# Editing a nanobody against a bacterial JAB1/Mov34/MPN/PAD-1 ubiquitin protease

Starting nanobody: QVQLQESGGGLVQPGGSLRLSCAASGTTFGFILMGWYRQAPGKERELVASILLSRAPNYAESVEGRFTISRDNVKNTLYLQMNSLKPEDTAMYYCRDFQSDSWGQGTQVTVSS

Target protease: MIIINQQQIQEIVRHSRDCLPNEGCGLLGGIWAGECKMVKKVYLMRNIDESPEHFSMDAREQFAAVADMRKNGWNLLGNFHSHPATPSRPSLEDVRLAFDPSLSYLILSLLQPDCPVLNSFLICSNDVKKEKMIHSEWVPYG

In silico complex, binder last:
Amino acid sequence: MIIINQQQIQEIVRHSRDCLPNEGCGLLGGIWAGECKMVKKVYLMRNIDESPEHFSMDAREQFAAVADMRKNGWNLLGNFHSHPATPSRPSLEDVRLAFDPSLSYLILSLLQPDCPVLNSFLICSNDVKKEKMIHSEWVPYG
Amino acid sequence: QVQLQESGGGLVQPGGSLRLSCAASGTTFGFILMGWYRQAPGKERELVASILLSRAPNYAESVEGRFTISRDNVKNTLYLQMNSLKPEDTAMYYCRDFQSDSWGQGTQVTVSS
Repeated sequence: MIIINQQQIQEIVRHSRDCLPNEGCGLLGGIWAGECKMVKKVYLMRNIDESPEHFSMDAREQFAAVADMRKNGWNLLGNFHSHPATPSRPSLEDVRLAFDPSLSYLILSLLQPDCPVLNSFLICSNDVKKEKMIHSEWVPYG
Repeated sequence: QVQLQESGGGLVQPGGSLRLSCAASGTTFGFILMGWYRQAPGKERELVASILLSRAPNYAESVEGRFTISRDNVKNTLYLQMNSLKPEDTAMYYCRDFQSDSWGQGTQVTVSS
């Protein structure tokens, strides 16, 4: 399961709305607490495809995000992208490109822009499972 | 700690092929962001190819179309298929895991007649 707070969710929503009509994207860094993933930072990324139907992230931006994770003692937990015109479900391409079963794949639907829907998925080969996502309002800061 | 071990280097004639391997171990999950670097004598280490969270691998312009990076997630092994080798490809080749900032010891590739 994955824990994400309201500020982090709003960063994803705001960024993804700002990318319309294109897909927004980014990375999630944080820690493992047993089987639980705790998101510590959302890394907002530019979609270099500039497409409403797919995304790519710049290599140097990915290296910088991973270096920041390493500096803070964090791991890569997953990524996110938005669907401007479809529900929060992985496309066939999303499943084909998702080759690491340990990562969380967050998908934000902006099908109804005033009512965004965010879900997390685990993808192992052809098997897609919805991951339990805990929305934290009160996260102690360390 | 992450440990990386390169193999598959050697001496080859111009126009030949080599396949480098990088075996990875010592992590709690898979190797997601990895790359190959090379360093020729008297030059700085340069990124040759990388696998990212992207639709396609990234290549240096000097090797695009000749080199192919790939990964076997079951074996935790990164590969570099090098075709149409040129003398300027002569270098020590290093594998890197970007997340841990770990490097292998390197494998020598020498392209000469």

Numbering is sequential along each chain, without an antibody scheme. All structures and binding effects here are computed, and none has been measured.

The nanobody's CDR2 lays Leu52 against target Ala59, Gln62 and Phe63, and Leu53 against target Leu27 and Leu76. Its Arg55 forms salt bridges with target Asp49 and Glu93. In CDR1, Ile32 meets target Leu76, Asp100 and Leu103, while CDR3 lies along the target helix bearing Phe63, Val66 and Arg70. This design is the first lead.

## Round 1: D101I

This CDR3 edit is predicted to impair binding sharply. Binder Asp101 rests against target Arg70, and with isoleucine the nanobody finds no reliable placement. An acid probably suits that positive neighbour better than a hydrocarbon does.

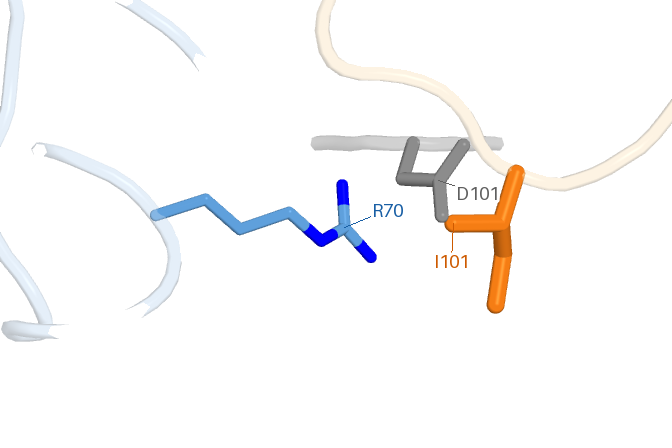
D101I beside target Arg70, with the old side chain gray, the new one orange and target residues blue. In every panel, a dashed line is a polar contact in that particular model; the text goes by what most predictions agree on, which may be fewer bonds.

## Round 2: L53S + R55L + F98Y

Together these are predicted to impair binding. The pose shifts, with binder Ser53 meeting target Phe99 instead of the two leucines. Binder Leu55 lies against target Phe55 and Met57, while Tyr98 in CDR3 keeps the old contacts. Losing the arginine's salt bridges may be the main cost.

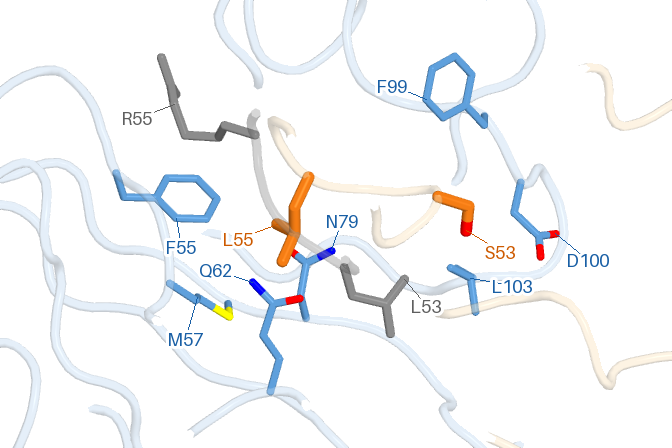
R55L and L53S near target Phe55, Met57 and Phe99, with the old binder overlaid on the new pose.

## Round 3: R55V

Alone, R55V is predicted to impair binding severely. No dependable pose remains. Valine cannot pair with target Asp49 and Glu93, which suggests that this design relies on the arginine's reach and charge.

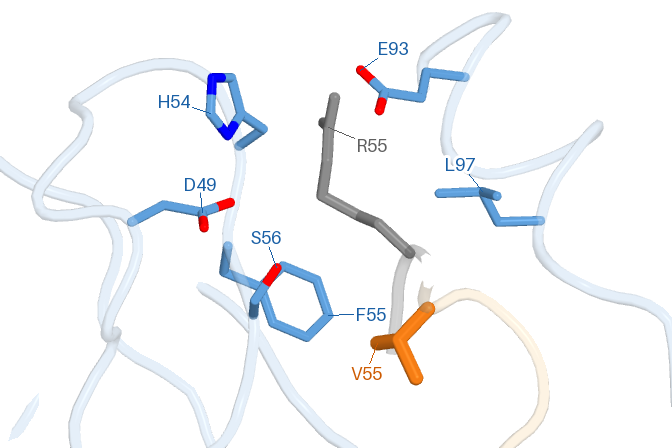
R55V overlaid on the earlier pose, near target Asp49, His54 and Glu93.

## Round 4: F29H + R55G + D101R

The predicted result is greatly impaired binding, with no settled pose. The binder loses its CDR1 phenylalanine beside target Asn75, gives up the Arg55 salt bridges and risks repulsion from target Arg70. These effects cannot be separated.

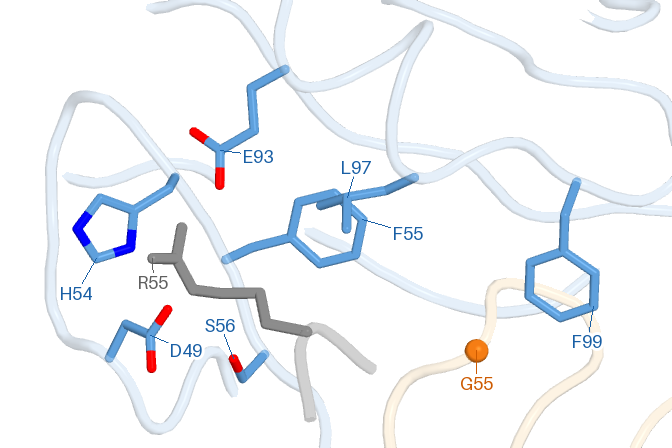
R55G overlaid on the earlier pose, near target Asp49, Phe55 and Glu93.

## Round 5: L53E + N58S + R96Q

This trio is also predicted to impair binding heavily. Binder Asn58 in CDR2 only grazes target Ala59, and Arg96 in CDR3 sits near the like-charged target Arg70. Any relief of that repulsion fails to yield a trustworthy pose, perhaps because Glu53 brings charge to the target's leucine patch.

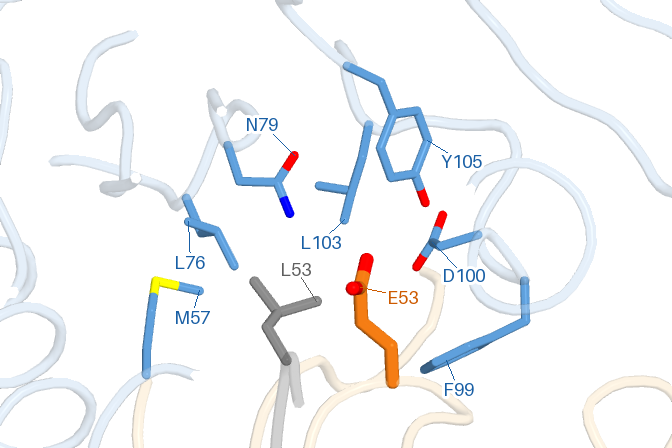
L53E overlaid on the earlier pose, near target Leu76, Asp100 and Leu103.

## Round 6: L52S + F98Y + D101N

Binding is predicted to be strongly impaired. The placement becomes uncertain. Serine offers less surface than binder Leu52 to target Phe63, and asparagine removes the negative charge beside target Arg70, so either could contribute.

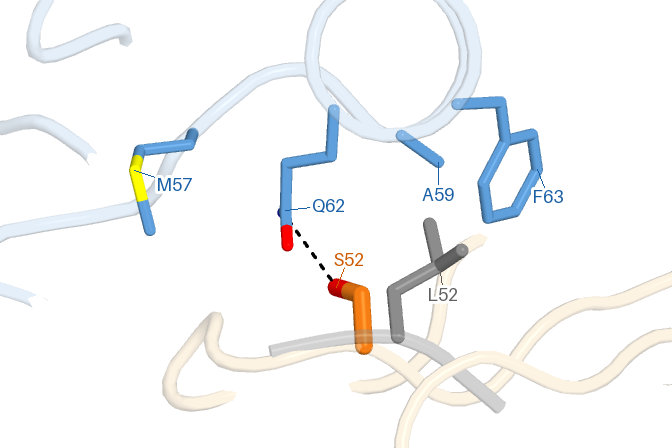
L52S with target Met57, Ala59, Gln62 and Phe63.

## Round 7: F29E + S50M + R55T

These edits are predicted to impair binding by a wide margin. Binder Ser50 in CDR2 only brushes target Phe63, and the variant is too poorly placed to show whether methionine fits there. Losing Arg55 again could be explanation enough.

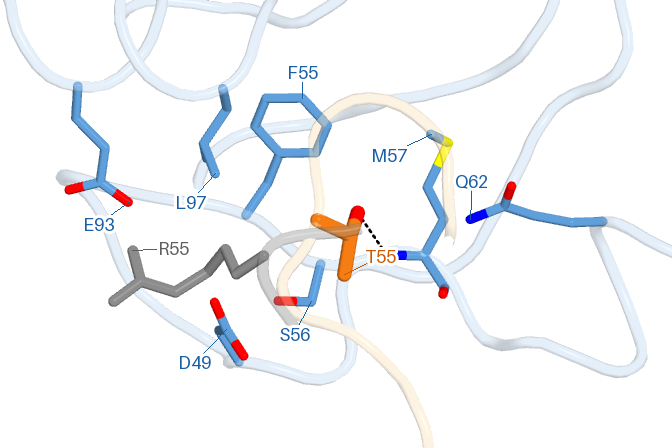
R55T near target Asp49, Phe55 and Glu93.

## Round 8: Q99W

This single CDR3 edit is predicted to impair binding drastically. Binder Gln99 lies against target Val66, and tryptophan leaves no convincing pose. The ring may be too bulky for this spot.

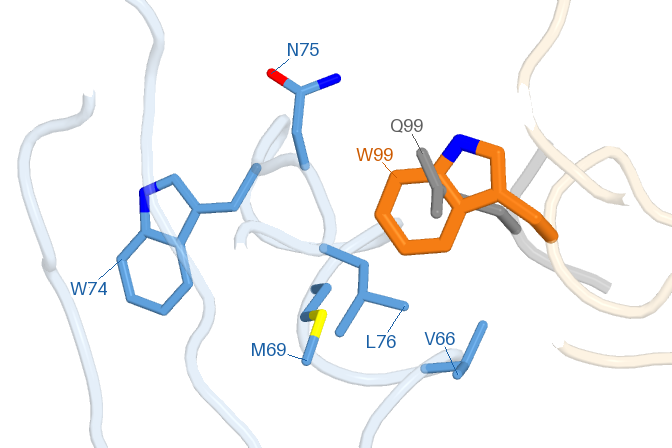
Q99W near target Val66, Trp74 and Leu76.

## Round 9: L53H + Q99F + D101E

The combination is predicted to impair binding badly, again without a credible pose. It puts a polar ring by the target's leucines, another aromatic by target Val66 and a longer acid by target Arg70. The culprit is unclear, so the starting design is still the current lead.

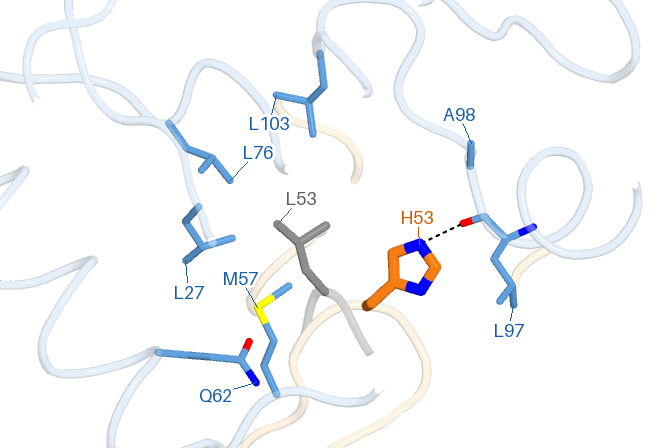
L53H near target Leu27, Gln62 and Leu76.

## Round 10: F29R + A56R + F98Y

These three are predicted to improve binding, and all carry forward. Binder residue 29 moves from target Asn75 to Trp32, where arginine might favor the aromatic face. Binder Tyr98 retains the contact with target Phe63 and the backbone hydrogen bond to target Arg70. In CDR2, neither Ala56 nor Arg56 has a lasting partner. No one edit can take the credit.

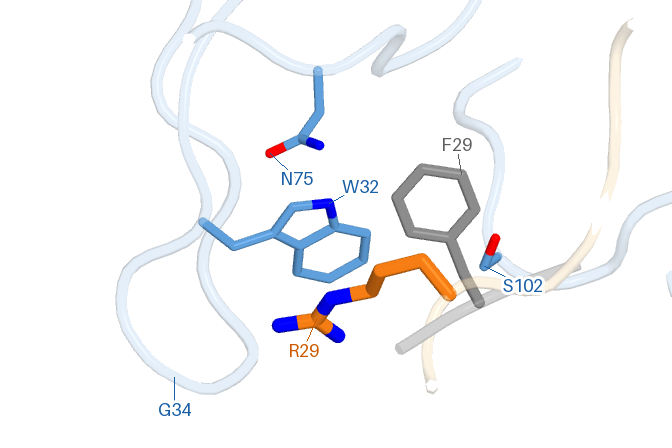
F29R with target Trp32, Gly34, Asn75 and Ser102.

## Round 11: R29F + I32V + L53S

Against the current lead, this set is predicted to impair binding greatly. Binder Phe29 returns to target Asn75, and Val32 keeps only target Leu76. Binder Ser53 merely skims target Phe99, giving up leucine's hydrophobic contacts and its backbone hydrogen bond to target Gln62. A new salt bridge from binder Arg55 to target Asp94 apparently cannot offset the thinner packing.

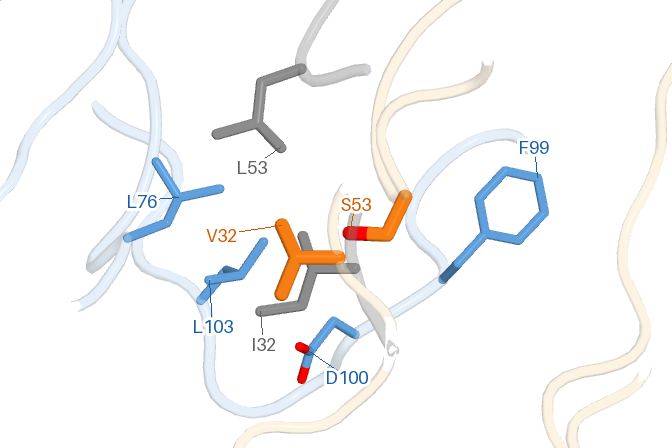
L53S and I32V near target Leu76, Phe99, Asp100 and Leu103, with the old binder overlaid on the new pose.

## Round 12: D101Q

D101Q is predicted to impair binding substantially. The glutamine still touches target Arg70, but binder Tyr98 loses its backbone hydrogen bond to that residue. Aspartate may hold the arginine in position, a role that would fit the isoleucine result too.

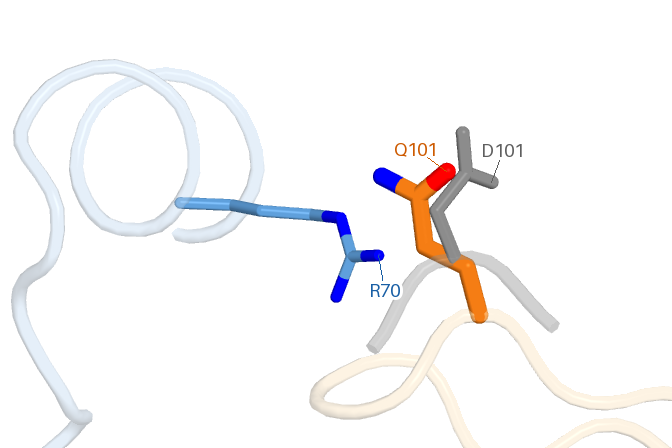
D101Q beside target Arg70.

## Round 13: I32V + R55I + Q99A

This group is predicted to impair binding. In a shifted pose, binder Ile55 meets target Phe55 and Met57 in place of the salt bridges, and Val32 reaches only target Leu76. Alanine drops the hydrogen bond that binder Gln99 now makes to the target Leu76 backbone. The lost polar links plausibly outweigh the new packing.

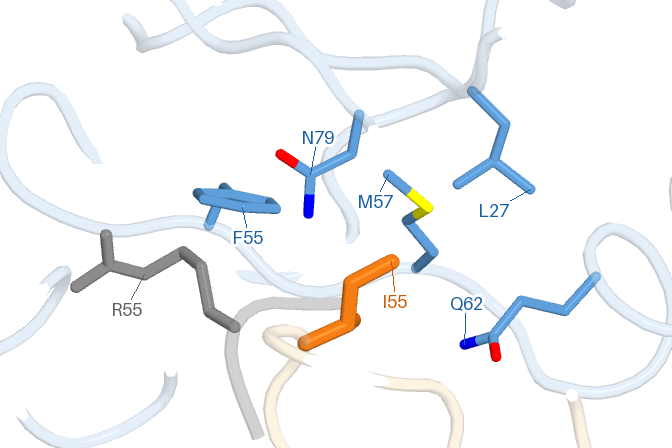
R55I near target Phe55, Met57 and Gln62, with the old binder overlaid on the new pose.

## Round 14: R29G + L52N + N58S

Predicted binding is essentially unchanged, and the current lead stays. Binder Gly29 leaves target Trp32, and Ser58 loosens against target Ala59. Binder Asn52 trades leucine's wider contacts for a hydrogen bond to target Gln62, while binder Leu33 and Ser50 pick up target Phe63. Gains and losses may cancel.

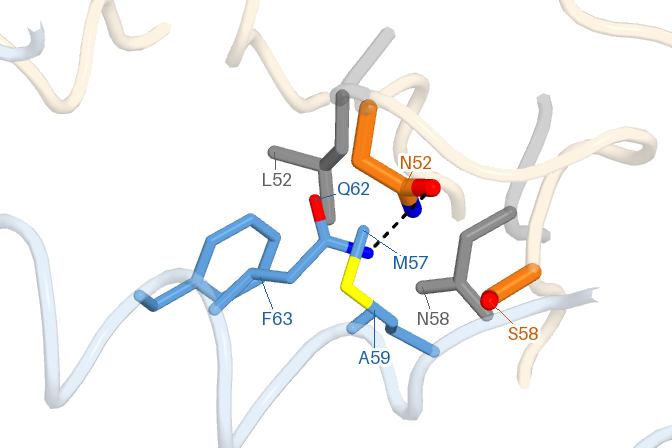
L52N and N58S with target Met57, Ala59, Gln62 and Phe63.

## Round 15: S54G

This CDR2 edit is predicted to improve binding and joins the current lead. Serine and glycine both make only light contact here, but their neighbours adjust. Binder Ile51 reaches target Phe99, and binder Arg55 gains a backbone hydrogen bond with target Phe55 while losing its salt bridge to target Glu93. Glycine's flexibility probably lets the loop settle better.

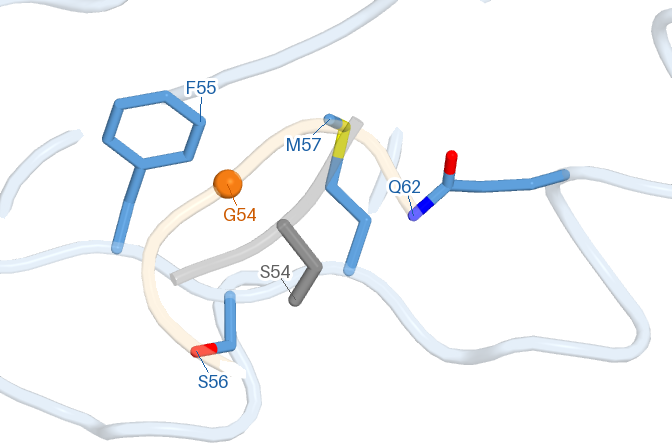
S54G with target Phe55, Ser56, Met57 and Gln62.

## Round 16: I32V + L53S + R55L

These edits are predicted to improve binding greatly, and all are kept. Binder Ser53 exchanges the leucine patch for hydrogen bonds to target Tyr105 and the backbones of target Phe99 and Asp100, with its own backbone bonding to target Asn79. Binder Leu52 takes over target Leu27 and Leu76, and Val32 sits against target Leu76, Asp100 and Leu103. Binder Leu55 nestles among target Phe55, Met57, Gln62 and Asn79, while binder Arg56 now bridges to target Asp49 and Glu93.

All three edits appeared earlier in losing combinations. The likely difference is that Arg56 can inherit the salt bridges and Gly54 lets the loop rearrange, although no variant isolates this.

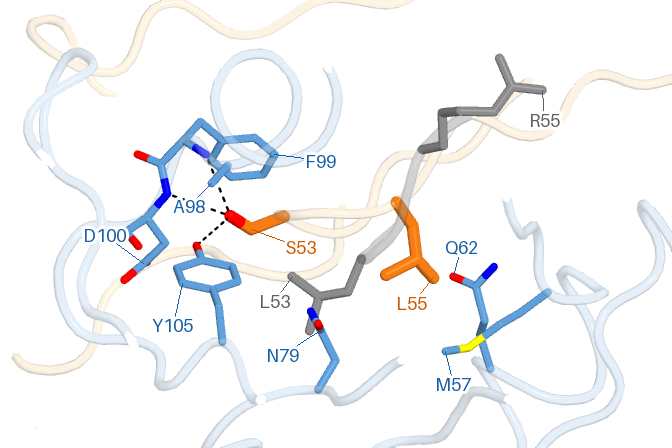
L53S and R55L near target Met57, Asn79, Phe99 and Tyr105, with the old binder overlaid on the new pose.

## The final design

The best design overall carries F29R + I32V + L53S + S54G + R55L + A56R + F98Y. It is predicted to bind far better than the start, with a confidently modelled interface.

Final sequence: QVQLQESGGGLVQPGGSLRLSCAASGTTRGFVLMGWYRQAPGKERELVASILSGLRPNYAESVEGRFTISRDNVKNTLYLQMNSLKPEDTAMYYCRDYQSDSWGQGTQVTVSS

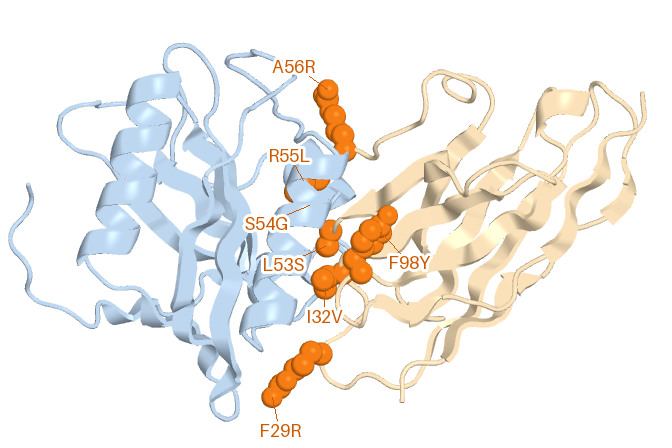
The final complex, with the target pale blue, the binder pale orange and the changed side chains as orange spheres.

## What this target wants

The predictions favor a CDR2 that combines a charged anchor, hydrophobic packing and hydrogen bonds. Target Asp49 and Glu93 are best met by an arginine, at binder position 55 or 56. With Arg56 and a flexible Gly54 in place, the favored arrangement has Leu55 against target Phe55 and Met57, a small hydrogen-bonding Ser53 by target Tyr105, and aliphatic residues at binder positions 32 and 52 covering target Leu76.

In CDR3, the predictions favor an aromatic at 98 against target Phe63, Gln99 bonding to the target backbone, and Asp101 beside target Arg70. Binder position 29 seems less demanding. They disfavor large rings at binder position 99, replacing Asp101, removing Arg55 without a substitute anchor, and shrinking Leu53 unless the surrounding loop can make up the lost contacts.